# Fitting a helical minibinder to a carboxymuconolactone decarboxylase-like protein

A polar protein surface is already well served by water. A binder has to replace the hydrogen bonds it displaces, accommodate charges of both signs and find whatever nonpolar surface there is to cover. The site on this target, a bacterial carboxymuconolactone decarboxylase-like domain-containing protein, posed that problem across several helices and their adjoining loops.

Target sequence: MSQPVHEFTLDALEWHPYVKPVDLATATPEQLSALKVTPSNTKVSAYVLVLANEAEALNERTPLFNDIMYSDGGLSRGGREIGALAASFVNHCIYCAAVHANRYIQLEKRPEVVDAIYKNGLDADLPDFEQALFNFGVDLTAHPDNVGVYQFYHLREIGLDDLEILDLIHSIAIFGWANRLMHTLGEPHRKE

Starting minibinder, 63 residues long: GEHRRRKIAFARKYLAENGLSPEEIDKVIAKMDKEHFLPDDDDEDLDQDVLNYLQFVVRKHQQ

The predicted pose of the binder on its target:
């Protein structure tokens, strides 16, 4: 029997839904289309299967999420993952934090950045570039009414161009949205 | 290793089923390798990241 997790961890986790996930065997054509299933891919995460209960919303969410996280020509994948991680720490989304922290380590091969965040949370002491991204993500998530032209120009001073800043903002915002869904539609568990 | 080969095989099959040519698939696999999607790790969360990226690639190919 698996146990819920209430503390930030780097362990791989399961996410257990409160809402019945769509069953692929009985899914409607609209649900299958929104899930982007193929003959070779019959395994989709429980979270996405829960979202498929609102197939039209999922159909709009997936291309937006994938474009924000994977588009070329802007902020690096690692930078976008720092944005996701900052939002997830502010919102205390244990599952999202674990997934995206591990992805950052894989992408950047710099576990010390993640280790500092996991040790000190929102007060992490990071290298200047990562510190700027993380702090912006924390501020935008926790105190959006205090984020304005000063914070925007600080990102320029660190060296981000406008497309990189937009990518950072979008990655933070989409995880603010994702964290809220993850919190309300299910909970993290240790793998059996 | 085994887990890397499995990810590559999955990616090639998914892309072919969605209409990419062998040459286009080779380019995608090379980019995925460069961006560290294809480690020799057995982790289902990494498999989901691979799937998400492949969905992005297919959508762009269809535009």
């Amino acid at each position: 029997m698996s146990q819920p997790v209430h503390e930030f961890t780097l362990d791989a986790l399961e996410w257990h839904p409160y809402v019945k996930p769509v069953d692929l065997a009985t899914a409607t054509p609209e649900q299958l289309s929104a899930l982007k299933v193929t003959p070779s891919n019959t395994k989709v995460s429980a979270y996405v299967l829960v979202l498929a209960n609102e197939a039209e919303a999922l159909n709009e969410r997936t291309p937006l999420f994938n474009d924000i996280m994977y588009s070329d020509g802007g902020l690096s994948r690692g930078g976008r993952e720092i944005g996701a991680l900052a939002a997830s720490f502010v919102n205390h989304c244990i599952y999202c934090a674990a997934v995206h922290a591990n992805r950052y380590i894989q992408l950047e091969k710099r576990p010390e950045v993640v280790d500092a965040i996991y040790k000190n949370g929102l007060d992490a002491d990071l290298p200047d570039f990562e510190q700027a991204l993380f702090n912006f993500g924390v501020d935008l998530t926790a105190h959006p009414d205090n984020v304005g032209v000063y914070q925007f120009y600080h990102l320029r001073e660190i060296g981000l161009d406008d497309l990189e800043i937009l990518d950072l903002i979008h990655s933070i915002a989409i995880f603010g949205w994702a964290n809220r869904l993850m919190h309300t539609l299910g909970e993290p568990h240790r793998k059996e | 290793g085994e887990h890397r080969r499995r990810k590559i095989a999955f990616a090639r099959k998914y892309l072919a089923e969605n209409g990419l040519s062998p040459e286009e698939i080779d380019k995608v696999i090379a980019k995925m390798d460069k961006e560290h999607f294809l480690p020799d790790d057995d982790d289902e969360d990494l498999d989901q990241d691979v799937l998400n990226y492949l969905q992005f690639v297919v959508r762009k190919h269809q535009q």

All structures and binding effects described here were computed, not measured. Each variant was compared with its parent sequence, the best design up to that point.

## D49E

Lengthening Asp49 to glutamate in the binder's third helix was computed to be favorable. The aspartate had hydrogen-bonded to target Tyr70 and formed salt bridges with target Arg77 and Arg103. Glutamate kept these and added packing against Tyr70, although it lay near the like charge of target Glu81. The extra methylene probably improved the fit while preserving the charge pairing. D49E was carried forward.

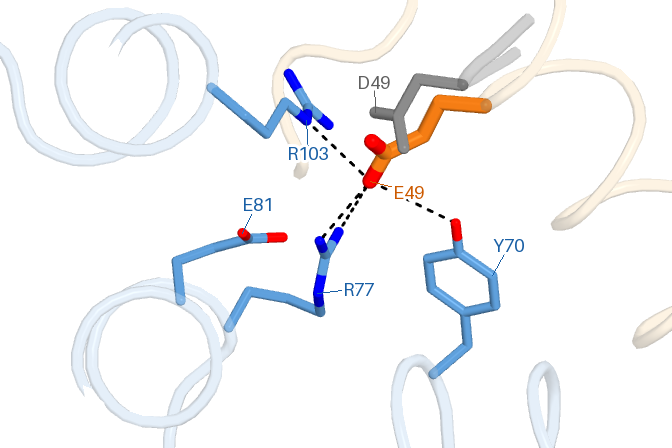
D49E, with the old side chain in gray, the new one in orange, and target Tyr70, Arg77, Glu81 and Arg103 in blue. These views use one predicted model apiece and draw its polar contacts as dashes; a bond that most other predictions lack is treated as absent in the text.

## D45A

The predicted effect of D45A, a turn earlier in the same helix, was positive. Alanine gave up a hydrogen bond to target Tyr95 but still rested against target Val99. That bond may not have repaid the cost of stripping water from a carboxylate beside a valine, and alanine also suits a helix. The replacement joined the parent sequence.

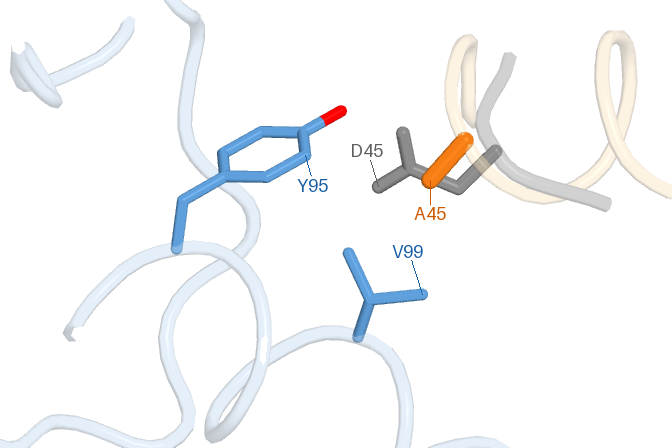
D45A beside target Tyr95 and Val99.

## F56Y

With F56Y in the third helix, predicted binding was essentially unchanged. Both rings lay across target Asn66, Asp67, Tyr70 and Ser71, and the added hydroxyl found no hydrogen-bond partner on the target. The shared ring appeared to do the work, and the parent sequence stood.

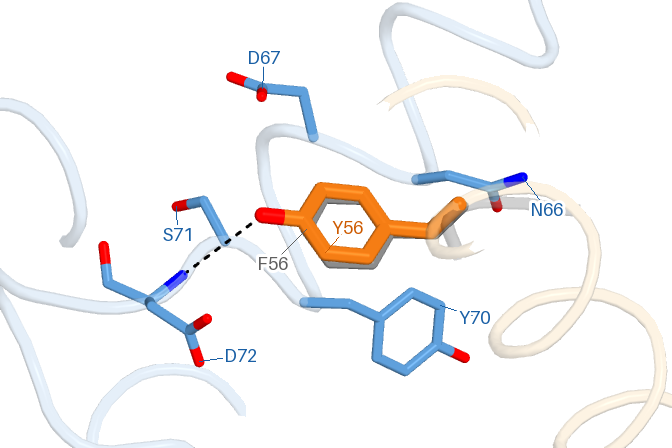
F56Y against target Asn66, Asp67, Tyr70, Ser71 and Asp72.

## E35W

The E35W variant, altered in the second helix, was expected to be a much weaker binder. Tryptophan retained the backbone hydrogen bond that binder Glu35 had made to target Arg103, and it added packing on target Arg77. These contacts did not explain the decline, though losing a negative charge near the arginines may have contributed.

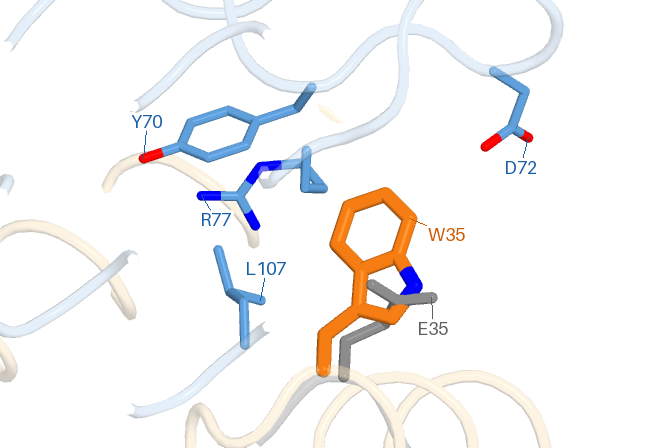
E35W among target Tyr70, Asp72, Arg77 and Leu107.

## E35Y

Tyrosine at the same position, E35Y, had a strongly negative predicted effect. It only grazed target Arg77, Arg103 and Leu107, and the backbone hydrogen bond disappeared. Since tryptophan had kept that bond and also fared badly, lost charge or added bulk was the likelier common cause. The binder kept Glu35.

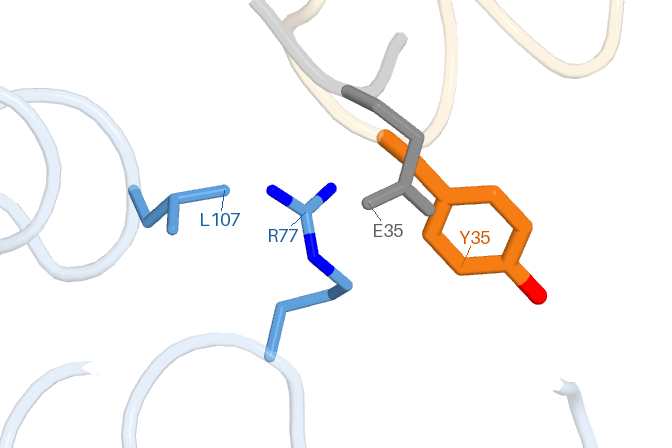
E35Y near target Arg77 and Leu107.

## H36P, L38F and A45D

Combining the loop replacements H36P and L38F with the reversion A45D made the design far less likely to bind, by the model. Binder His36 had made a backbone hydrogen bond to target Arg103 and leaned on target Gln106 and Leu107, whereas proline made only glancing contact. Neither residue at binder position 38 engaged the target steadily, and Asp45 regained its bond to target Tyr95. Proline may have distorted the loop, but the reversion also undid an earlier gain, so the cost could not be apportioned.

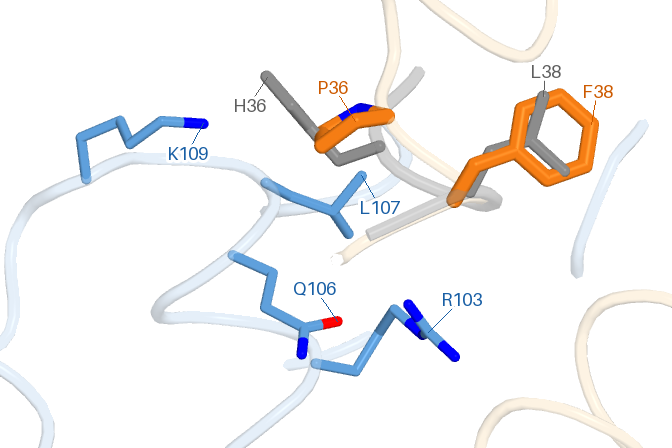
H36P and L38F with target Arg103, Gln106, Leu107 and Lys109.

## L46Y, N52S and K60E

Together, the third-helix replacements L46Y, N52S and K60E were computed to be highly unfavorable. Binder Tyr46 hydrogen-bonded to target Gln106, which leucine had hardly reached. Binder Ser52 preserved the asparagine's contacts with target Asn66 and Tyr70. At binder position 60, however, a salt bridge to target Asp67 became a close approach of like charges. That reversal was a plausible cause, although it was never tested alone.

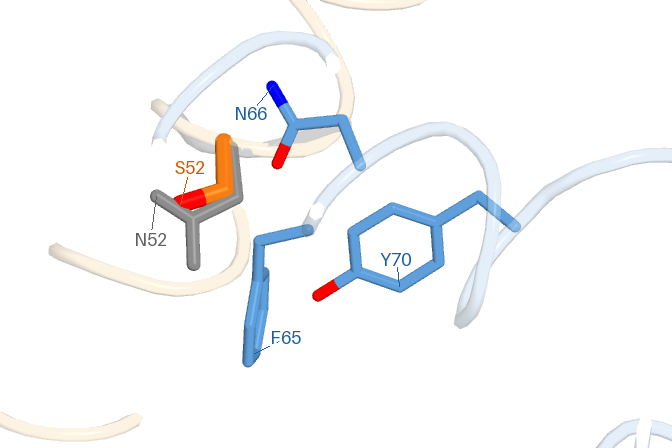
N52S beside target Phe65, Asn66 and Tyr70.

## Y14F, N52L and Q55S

A variant carrying Y14F, N52L and Q55S was expected to bind much more weakly. Without its hydroxyl, residue 14 in the binder's first helix lost a hydrogen bond to the backbone of target Lys36. Binder Ser55 still bonded to target Asn66 but lacked the glutamine's reach to target Leu35 and Lys36. Binder Leu52 packed on target Phe65 in place of Tyr70. The replacements may jointly have loosened the hold around target Lys36.

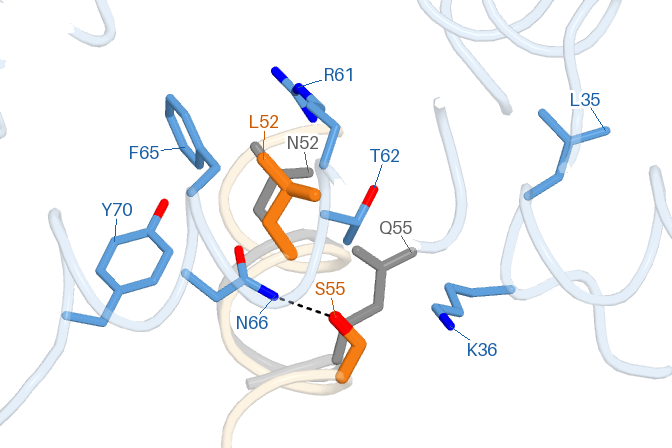
N52L and Q55S with target Leu35, Lys36, Phe65, Asn66 and Tyr70.

## E17Q

E17Q, in the first helix, was computed to be neutral. Binder Glu17 had hydrogen-bonded to target Thr38 and Ser40, while glutamine made no lasting contact. Those bonds were perhaps worth little more than bonds to water. The replacement was not adopted.

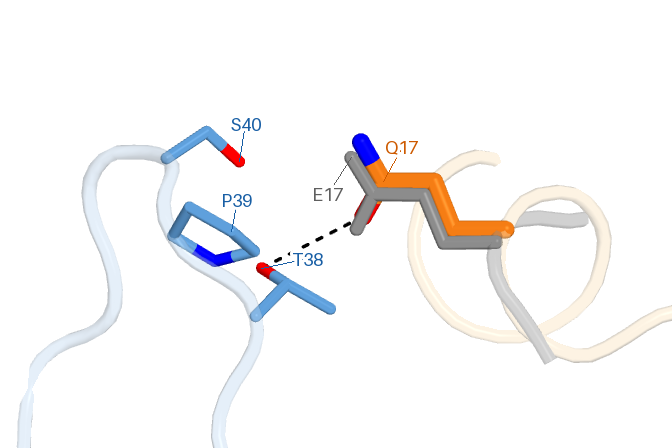
E17Q near target Thr38, Pro39 and Ser40.

## F37W

Enlarging the binder's loop residue Phe37 to tryptophan had a negative predicted effect. The indole kept the contact with target Tyr70 and extended to target Arg103. Meanwhile, binder Glu49 lost its packing on both residues and its salt bridge to Arg103. The larger ring seemed to gain its contact at a neighbor's expense, and phenylalanine stayed.

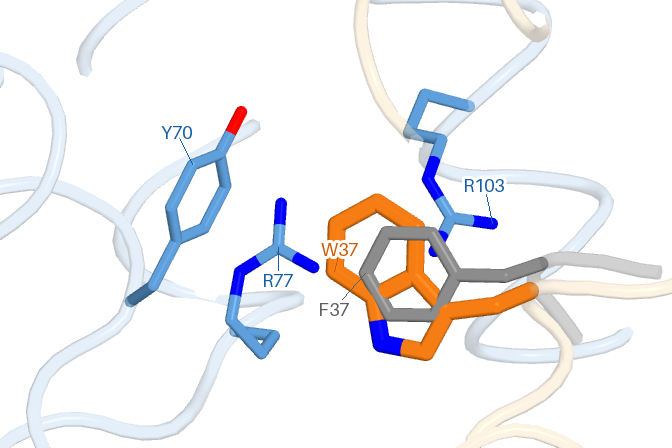
F37W with target Tyr70, Arg77 and Arg103.

## Y14W

By the model, Y14W left the design less likely to bind. Binder Tyr14 had bonded to the backbone of target Lys36 and packed against target Thr38, whereas tryptophan merely brushed Lys36. Phenylalanine had lost the same contacts, which suggested that the phenolic hydroxyl held the ring in place.

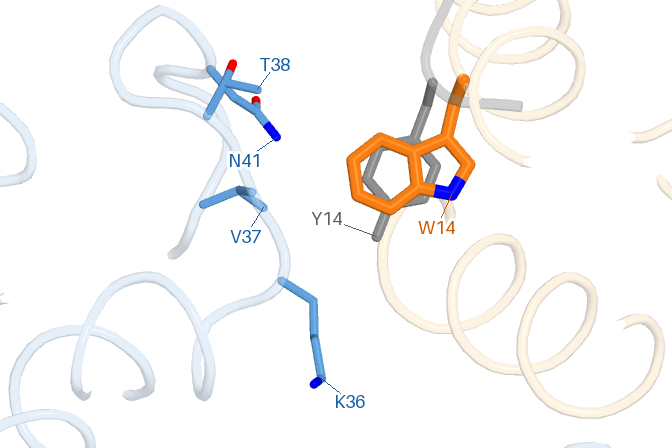
Y14W beside target Lys36, Val37, Thr38 and Asn41.

## K31N

The second-helix replacement K31N was computed to be unfavorable. Binder Lys31 had formed a salt bridge with target Asp72, and the shorter, neutral asparagine found no steady partner. The position apparently benefited from both reach and positive charge.

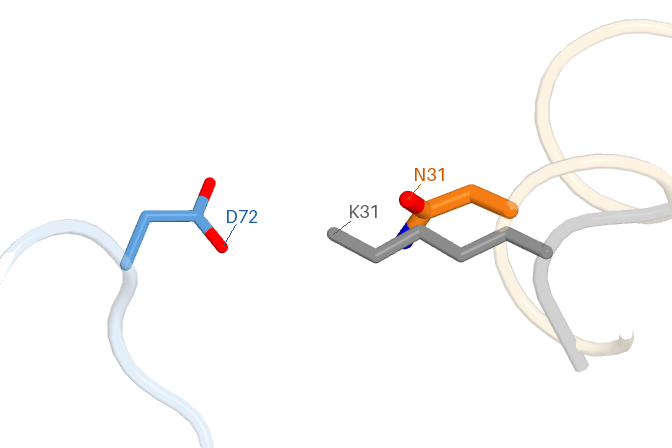
K31N opposite target Asp72.

## K31T, H36S and N52Y

Introducing K31T, H36S and N52Y gave what was expected to be a weaker binder. Binder Ser36 gained hydrogen bonds to target Lys109 and the backbone of target Gln106, and binder Tyr52 spread onto target Val48 and Phe65. Against this, the threonine lost the salt bridge to target Asp72, and binder Gln55 lost its bonds to target Leu35 and Asn66. The result agreed with K31N, without isolating any one replacement.

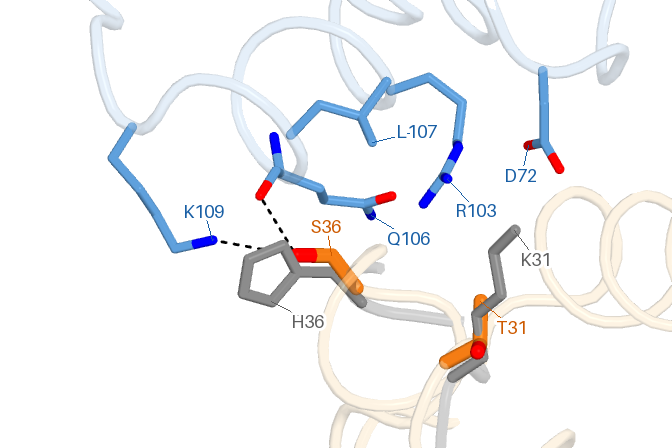
H36S and K31T with target Asp72, Arg103, Gln106, Leu107 and Lys109.

## K31H, E49L and K60F

For K31H, E49L and K60F together, the predicted effect was sharply negative. The original side chains had formed salt bridges to target Asp72, Arg77, Arg103 and Asp67. The variant could not be placed reliably on the target, so its contacts were unknown. Removing so much charge pairing at once probably left little to orient the binder.

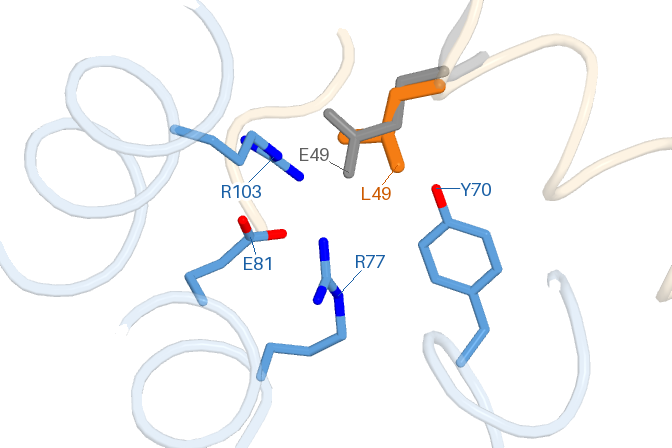
E49L, with the variant overlaid on the parent's pose, among target Tyr70, Arg77, Glu81 and Arg103.

## K13A, H36A and F56Y

The variant with K13A, H36A and F56Y was more likely to bind, by the model. Binder Ala13 largely withdrew from target Ser40. Binder Ala36 kept the histidine's backbone bond to target Arg103 and its packing on Gln106 and Leu107, while binder Tyr56 covered the same patch as phenylalanine. Elsewhere, binder Leu46 settled against target Arg103, and binder Glu49 lost its salt bridge to Arg77 and its packing on Tyr70.

These shifts did not clearly explain the gain. F56Y alone had been neutral, which pointed to the alanines or to the combination. All three replacements entered the parent sequence.

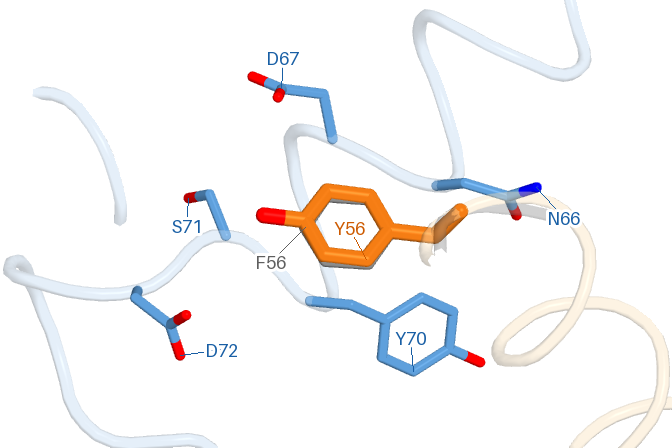
F56Y with target Asn66, Asp67, Tyr70, Ser71 and Asp72.

## P39A

The loop replacement P39A had no appreciable predicted effect. Alanine lightly touched target Gln106, where proline had made no steady contact. Binder Asp41 gained a hydrogen bond to Gln106, and binder Asp43 a salt bridge to target Arg103. However, binder Glu35 and Ala36 lost their backbone bonds to Arg103, and binder Glu49 its bond to target Tyr70. Gains and losses may have canceled, and proline was retained.

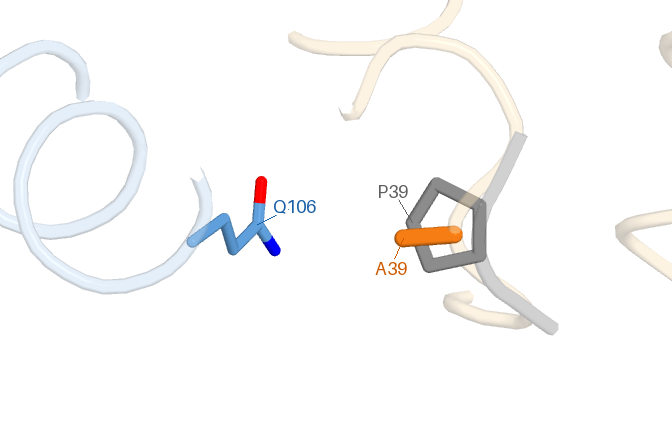
P39A near target Gln106.

## E35L, A36V and E49F

The set E35L, A36V and E49F was computed to be very unfavorable. In the parent sequence, Glu35 paired with target Arg77, Glu49 paired with target Arg103, and Ala36 lay against target Gln106 and Leu107. No trustworthy complex emerged for the variant. As with the set containing E49L, nonpolar side chains presumably left the arginines without partners, though the separate contributions were unresolved.

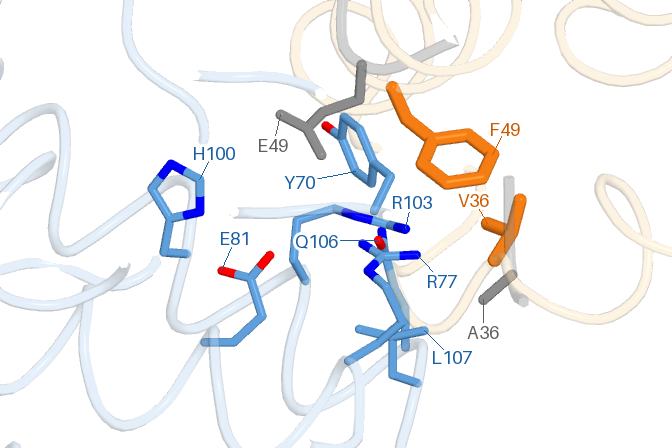
E49F and A36V, with the variant overlaid on the parent's pose, near target Tyr70, Arg77, Arg103, Gln106 and Leu107.

## L20F

The L20F variant was expected to bind about as well as the parent sequence. Neither side chain at this loop position made sustained contact with the target, which probably accounted for the indifference. Leucine was kept.

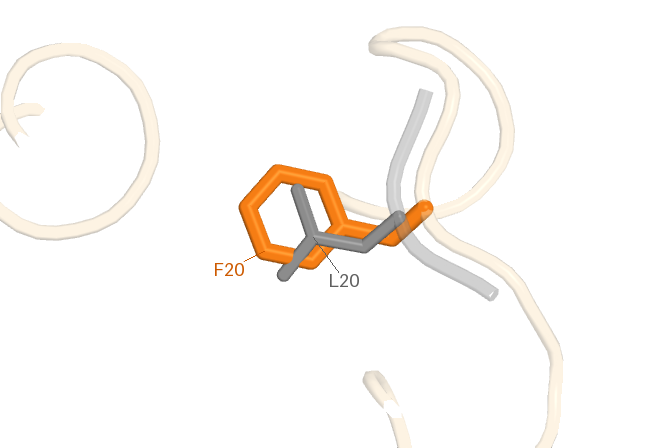
L20F, with no target residue near enough to be drawn.

## The design with K13A, H36A, D45A, D49E and F56Y

The best design overall carried these five replacements. It was expected to be a much stronger binder than the starting sequence, and its interface was modeled with confidence.

Final sequence: GEHRRRKIAFARAYLAENGLSPEEIDKVIAKMDKEAFLPDDDDEALDQEVLNYLQYVVRKHQQ

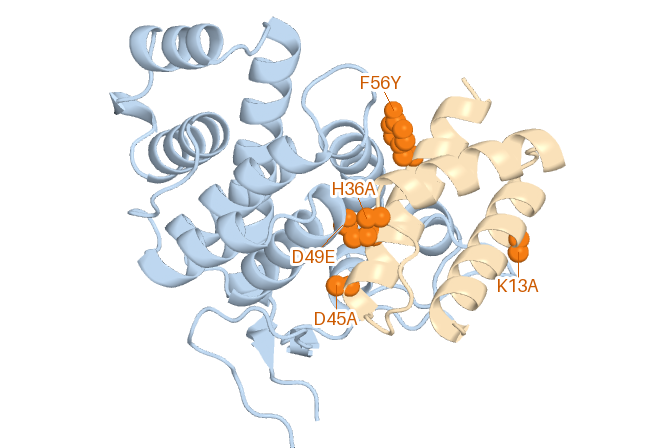
The final complex, with the target in pale blue, the binder in pale orange and the side chains that differ from the start as orange spheres.

## What the predictions favored at this site

Above all, the predictions favored matched charges on long side chains. Glutamates at binder positions 35 and 49 faced target Arg77 and Arg103, with glutamate preferred to aspartate at 49. Lysines at binder positions 31 and 60 faced target Asp72 and Asp67, although only position 31 was tested alone.

Around target Tyr70, the preferred design placed aromatic rings of moderate size: phenylalanine at binder position 37, tyrosine at 53 (never varied), and tyrosine at 56, where phenylalanine had served about equally. Binder Tyr14 and Gln55 supplied hydrogen bonds to the target's backbone, while those from binder Glu17 appeared dispensable. Alanine was favored at binder position 45, beside target Val99, and as part of a combination at 13 and 36.

The predictions argued against aromatic residues at binder position 35, tryptophan at 14 or 37, and loss of the lysine at 31. Combinations containing proline at 36, an acid at 60 or a nonpolar residue at 49 also fared poorly. Extra contact from a larger side chain did not compensate, in these models, when an existing salt bridge was lost.